Student: How does a helical binder hold a surface that mixes long, charged side chains with an exposed tyrosine? The target is 8-oxo-dGTP diphosphatase from Candidatus Ornithospirochaeta, and the design is a 72-residue minibinder.

Target sequence: MVERITTAGIAIKDGKVFVAHRIEGGALSGMWEFPGGKNRYGESEEDTLRREYLEELGIDIEVGELFTSFDFTNKDKLYHLKAYFVSHLSTSYSLSVHTETRWVTSQELEKLEMGGSDGKIRSKLVPFLLNS

Starting binder: SLSPRESLAILQQIHAAVLAEYQRKRAEMVEEAARTGDPRSAREIRKNDDYYGDIGGALAGMMDRLRALIAQ

Predicted structure:
């Protein structure tokens, strides 16, 4: 079975978490997500996140500690999701695949429409936000 | 028959060779894109990245399984 690494960035500021809304018409159409993506061959998880944030949001980031990881399958591929805490090094976002970004509370995060893997990150992140 | 250690050593050699070819090919595609300015180049580079990403993932998975066997 083909195995791939996919990454997600978790930015927290003043008790709020960063999320972005995908443009309609794609595979992940119209859902909120924690920005990230699949690694390129030979690319570290940290470099994957830096590249995805620069490409999708136009900003540099600092990659911190791993928050959570889990596996899921899609179309006969096994994905190893790695969600890292990140710090945004700029607030001047340039969106290429998203319609909107938000900083949301844990209560707001629970109400957002999210895909399966982002929903699983959310299920772990909300308790973390309430207990920190 | 090959032991898990012998199989891992072979996969490591294949991994290094395929990674080097991916890097070389990608550099060529990026240079060609810059030279021509063809807007279709970004799509072709993304397709190539996914193709090699899948190969790299398959190799990594096989190597991880062999490492687990060796560690028993």
């Amino acid at each position: 079975m083909v195995e791939r690494i996919t990454t997600a960035g978790i930015a927290i500021k003043d008790g709020k978490v960063f999320v972005a809304h995908r443009i309609e018409g794609g595979a992940l159409s119209g859902m909120w997500e924690f920005p990230g993506g699949k690694n390129r061959y030979g690319e570290s998880e940290e470099d994957t996140l830096r590249r995805e944030y620069l490409e999708e949001l136009g900003i540099d980031i600092e990659v911190g500690e791993l928050f959570t990881s889990f596996d899921f399958t899609n179309k006969d591929k096994l994905y190893h999701l790695k969600a890292y805490f990140v710090s945004h090094l700029s607030t001047s976002y340039s969106l290429s695949v998203h319609t909107e970004t938000r900083w949301v509370t844990s209560q707001e995060l629970e109400k957002l429409e999210m895909g399966g893997s982002d929903g699983k990150i959310r299920s772990k992140l909300v308790p973390f936000l309430l207990n920190s | 028959s090959l032991s898990p250690r012998e199989s891992l050593a072979i996969l490591q050699q294949i991994h290094a060779a395929v990674l080097a070819e991916y890097q070389r090919k990608r550099a060529e595609m990026v240079e060609e894109a810059a030279r021509t300015g063809d807007p279709r180049s970004a799509r072709e580079i993304r397709k190539n990245d996914d193709y090699y990403g899948d190969i790299g993932g398959a190799l990594a998975g096989m190597m991880d399984r062999l490492r687990a066997l060796i560690a028993q």

Tutor: Charges need partners to offset the water they give up, and rings need something to lie against. The target presents E3, R4, K38 and K77 on strands, and M1, V2, R40, Y41 and G42 on loops. All structures and binding effects here are computed, not measured, and may be mistaken. Each candidate is compared with the reference, the best design so far.

Student: What happens with V18S and S41A in the binder?

Tutor: Predicted binding is improved, and this becomes the reference. In helix 1, serine rests against the target's Y41 as valine did. The binder's own position 41, in helix 2, makes no lasting contact either way. The contacts don't explain the gain, and neither substitution can take sole credit.

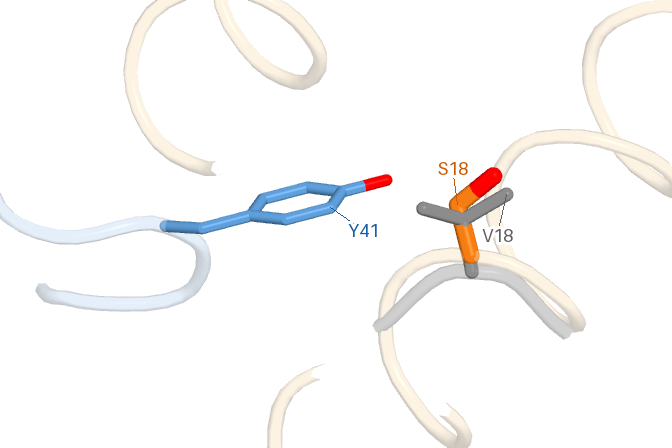
V18S beside target Y41, with the old side chain gray, the new one orange and target residues blue. In every panel, a dashed line is a polar contact in that particular model; the description keeps to bonds found in a majority of the models.

Student: And D50R?

Tutor: It underperforms badly in silico, with no reliable bound arrangement. D50, in helix 2, forms a salt bridge with target K38. Arginine probably turns that attraction into repulsion.

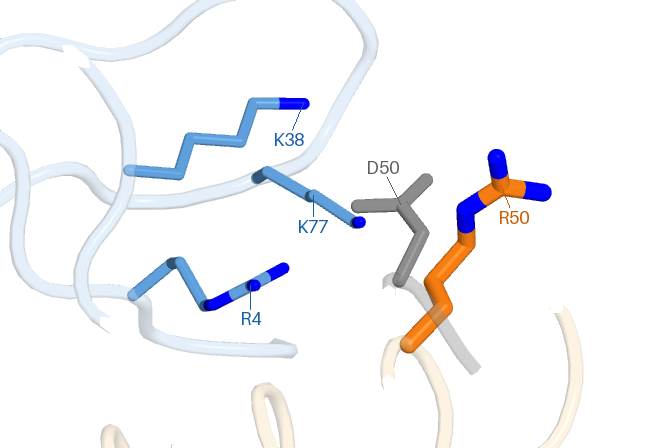
D50R with target R4, K38 and K77.

Student: What about its neighbor, with D49Y?

Tutor: Predicted binding is greatly reduced. D49 lies against target R40 and pairs with its charge, while the tyrosine variant finds no convincing placement. A ring can stack on arginine, but here it apparently cannot replace a compact carboxylate.

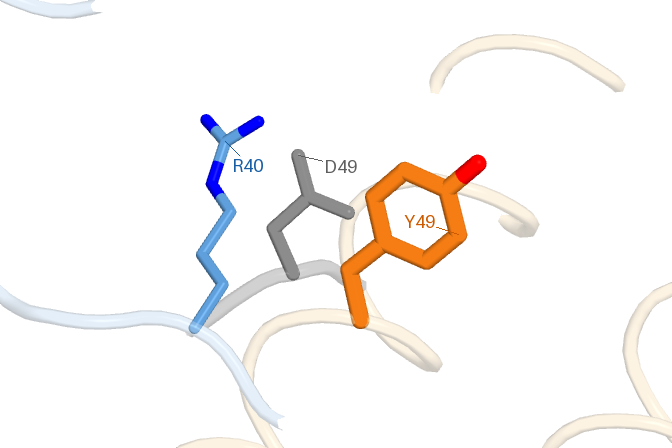
D49Y near target R40.

Student: How does H15S fare?

Tutor: Predicted binding is essentially unchanged, so the reference stays. H15, in helix 1, packs against target Y41 and hydrogen-bonds to it, including through the backbone. Serine keeps the hydrogen bonding without the packing, suggesting that histidine's ring is dispensable.

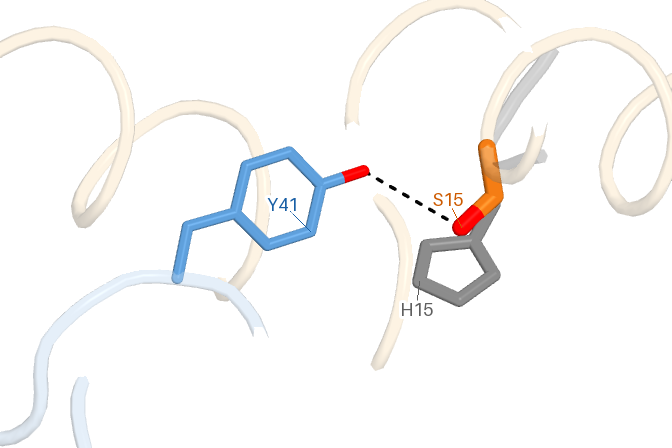
H15S beside target Y41.

Student: Suppose L19I comes with A58Y?

Tutor: The pair falls far below the reference in silico. In helix 1, isoleucine retains leucine's contact with target Y41 and also meets G42. Position 58, in helix 2, only grazes target E3 as either residue. Isoleucine's branching or tyrosine's bulk might be awkward, but the contacts reveal no cause.

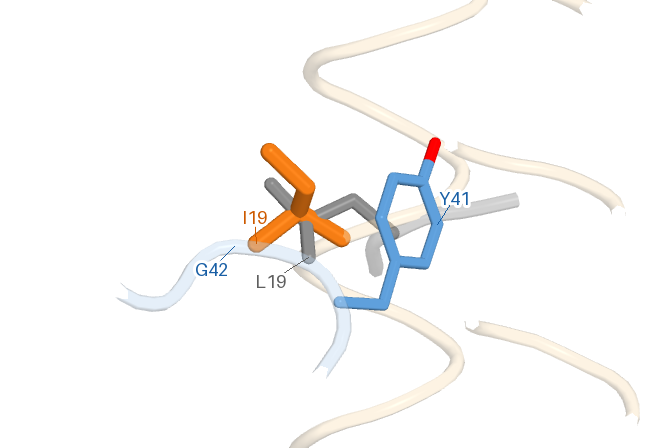
L19I with target Y41 and G42.

Student: What does H15D do?

Tutor: This candidate outperforms in silico and becomes the reference, carrying V18S and S41A along. Aspartate preserves histidine's hydrogen bonding and packing with target Y41, so no new contact accounts for the gain. A short hydrogen-bond acceptor with a negative charge may suit this largely basic site better than histidine or neutral serine.

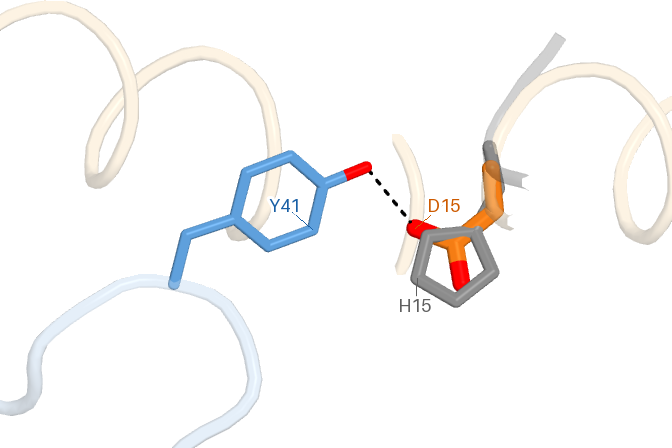
H15D beside target Y41.

Student: And L19K together with D49Y?

Tutor: Predicted binding drops steeply, and no dependable complex emerges. L19 normally covers target Y41 and G42, where lysine's charge could be costly, and D49 pairs with R40. Since D49Y is already damaging alone, this says little about lysine.

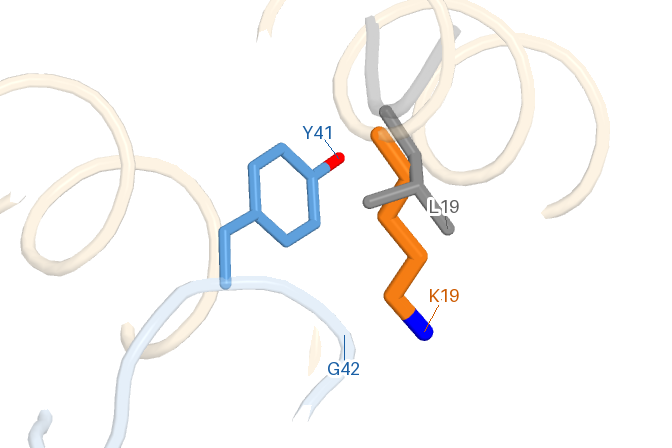
L19K, overlaid on the earlier design's pose, with target Y41 and G42.

Student: How about D15E with Y22F?

Tutor: Predicted binding is reduced. Glutamate keeps only the backbone hydrogen bonding to target Y41. F22, in helix 1, still meets Y41 and adds R40. Meanwhile the binder's S18 gains a hydrogen bond to Y41, and D49 stops packing against R40. Glutamate may be too long, though the missing hydroxyl at 22 could also matter.

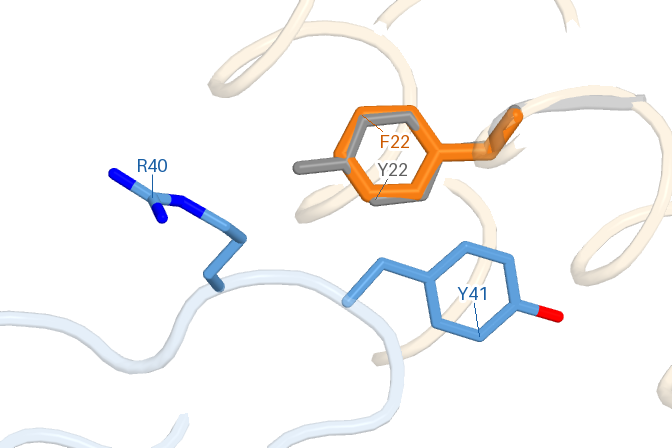
Y22F with target R40 and Y41.

Student: What comes of G53S?

Tutor: A large reduction in predicted binding. G53, in helix 2, just brushes target R4 and Y41. Serine adds a hydrogen bond to the Y41 backbone, but the binder's D50 loses its salt bridge with K38. Even a small side chain may shift the helix here, costing more than the new bond returns.

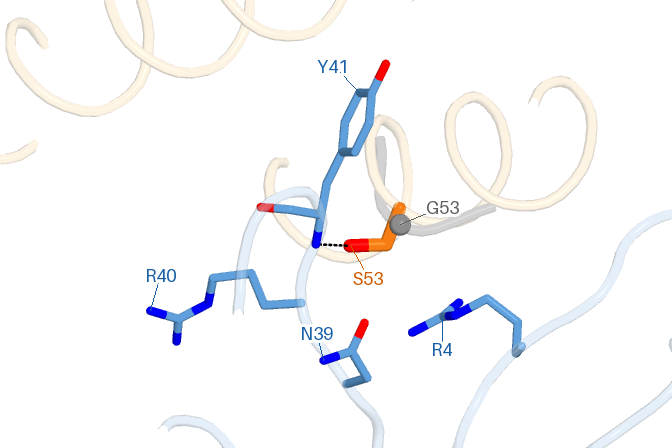
G53S amid target R4, N39, R40 and Y41.

Student: Where does D54E land?

Tutor: It underperforms in silico. D54, in helix 2, sits against target V2 and forms salt bridges with R4 and K77. Glutamate keeps V2 and K77 but loses R4. The binder's Y22 picks up contact with R40, while D50 parts from K38. The charge is the same, so the extra length probably misaligns the network.

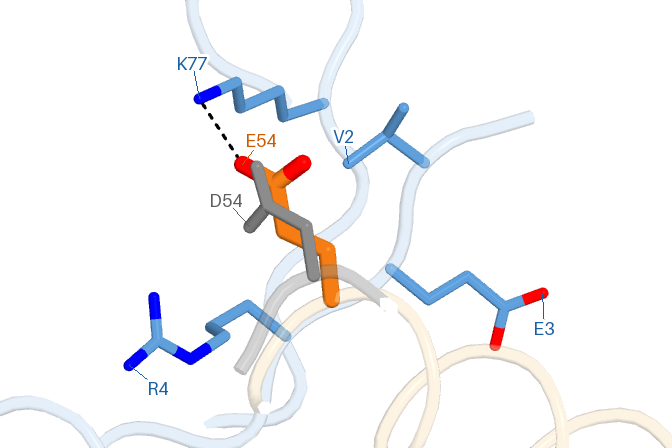
D54E with target V2, E3, R4 and K77.

Student: And D54R?

Tutor: Predicted binding is sharply reduced, with no trustworthy docking. A long, positive side chain replaces the acid that joins target R4 and K77, so repulsion is the likely cause. With the glutamate result, this suggests that both charge and reach matter.

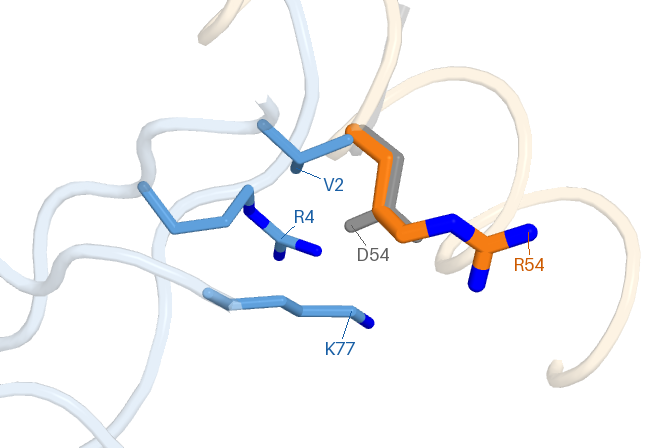
D54R, overlaid on the earlier design's pose, with target V2, R4 and K77.

Student: What is the effect of Q13R?

Tutor: Predicted binding stays about level, and the substitution is not kept. Neither glutamine nor arginine at this helix 1 position engages the target consistently, so the added charge presumably sits too far away to matter.

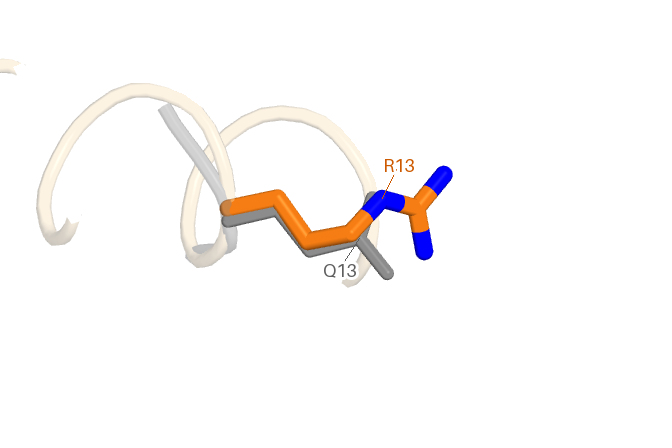
Q13R, with no target residue close enough to be drawn.

Student: How does R65M compare?

Tutor: It roughly matches the reference in silico and is not adopted. R65, in helix 2, forms a salt bridge with target E3, whereas methionine makes no persistent contact. That ion pair seems to contribute little, perhaps because water competes well for both charges.

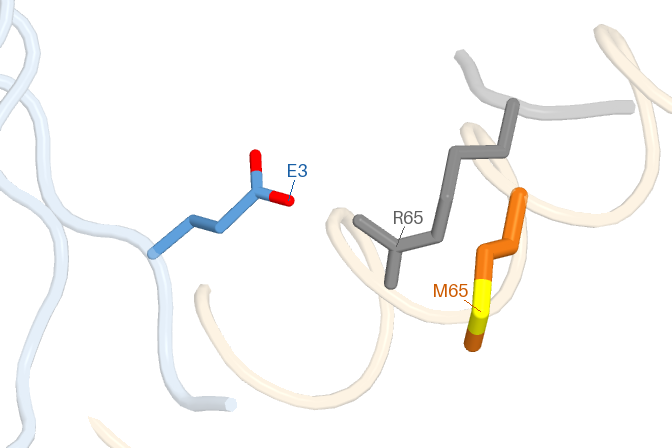
R65M near target E3.

Student: What about R26A?

Tutor: Predicted binding is heavily reduced. R26, in helix 1, sits near target R40, another positive charge. Alanine removes that apparent repulsion and no longer reaches the target, but the binder's D50 also loses K38. R26 may help position the acidic residues of helix 2, although the contacts don't establish that.

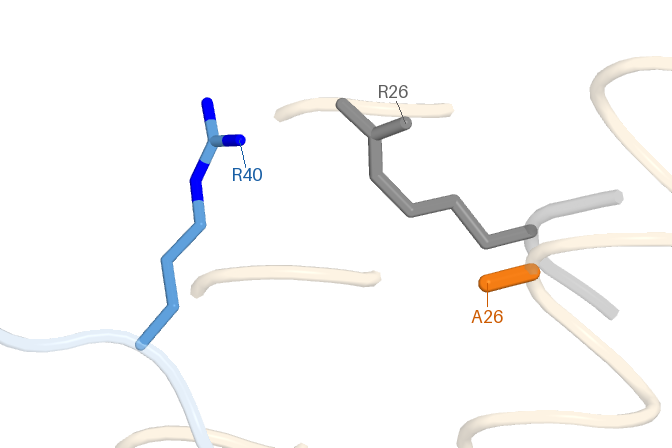
R26A near target R40.

Student: And Q13R combined with Q23R?

Tutor: There is no appreciable change in predicted binding, so the reference stands. Position 13 remains out of contact. At 23, also in helix 1, glutamine has no stable partner and arginine merely skims target G42. Both positions appear peripheral.

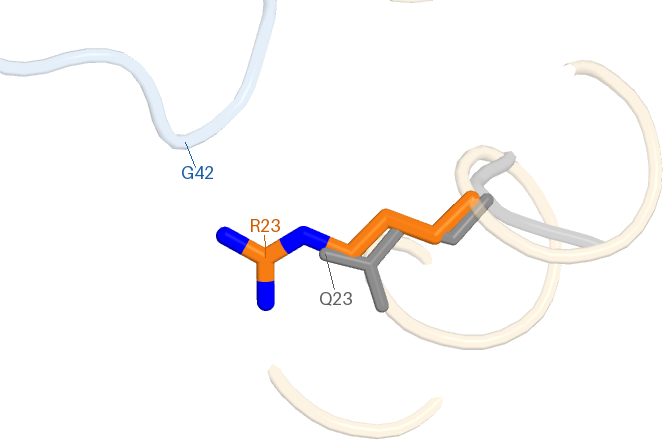
Q23R near target G42.

Student: What happens with L19K and Y22R?

Tutor: They underperform by a wide margin in silico, and the complex has no credible placement. Both original residues press against target Y41, with L19 also reaching G42. Replacing that greasy and aromatic cover with positive charges near R40 is plausibly unfavorable, but their separate effects are unknown.

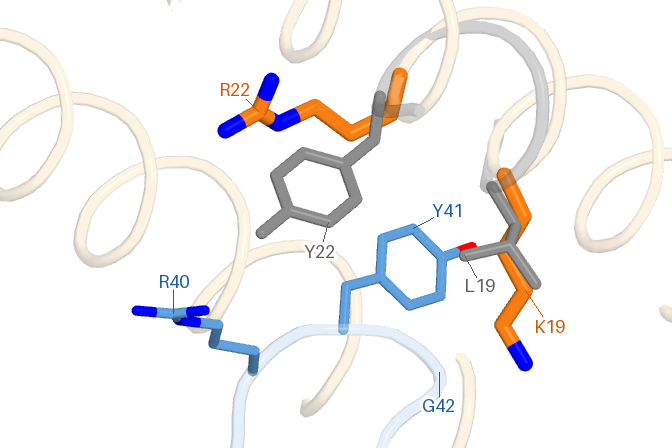
L19K and Y22R, overlaid on the earlier design's pose, with target R40, Y41 and G42.

Student: And D49L?

Tutor: Predicted binding is much reduced. Leucine still lies against target R40 but cannot form the salt bridge. The binder's D50 loses K38, and R26 moves away from R40. New hydrogen bonds appear, from S18 to Y41 and, involving backbone, from L19 to Y41 and G53 to R4, yet they don't compensate. Taken with D49Y, this suggests that position 49 needs its charge.

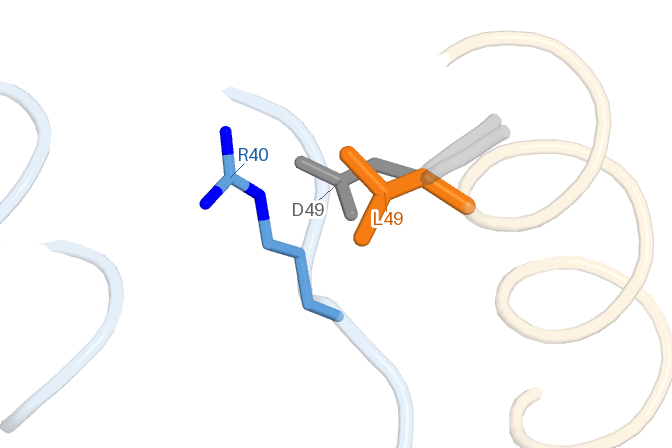
D49L beside target R40.

Student: Which design is best overall?

Tutor: The one carrying H15D, V18S and S41A. It far outperforms the start in silico, and its interface is predicted with confidence.

Final binder: SLSPRESLAILQQIDAASLAEYQRKRAEMVEEAARTGDPRAAREIRKNDDYYGDIGGALAGMMDRLRALIAQ

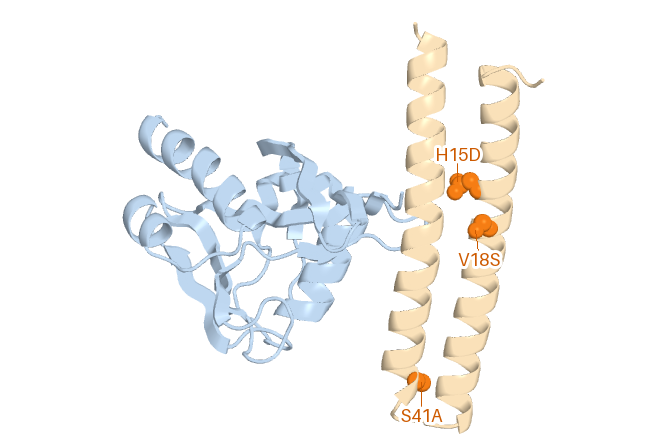
The final complex, with the target pale blue, the binder pale orange and side chains that differ from the start as orange spheres.

Student: So what does this target want from a binder?

Tutor: The predictions favor a close-fitting cover for target Y41, flanked by acids that meet the basic residues. The cover comes from binder D15, S18, L19, Y22 and Y52. Aspartate is the best residue tried at 15. Leucine at 19 and tyrosine at 22 are the safer choices, though they change only in paired substitutions, and Y52 is untested.

On helix 2, the predictions favor aspartates at 49, 50 and 54, facing target R40, K38, and R4 with K77, respectively. They also favor glycine at 53 and arginine at 26, despite its positive neighbor. Positions 13, 23 and 65 look tolerant. Avoid reversing or removing the helix 2 acids' charges, lengthening D54, or making both 19 and 22 positive. Be wary, too, of gaining a hydrogen bond at the expense of the D50–K38 salt bridge, whose loss repeatedly accompanies weaker predicted binding.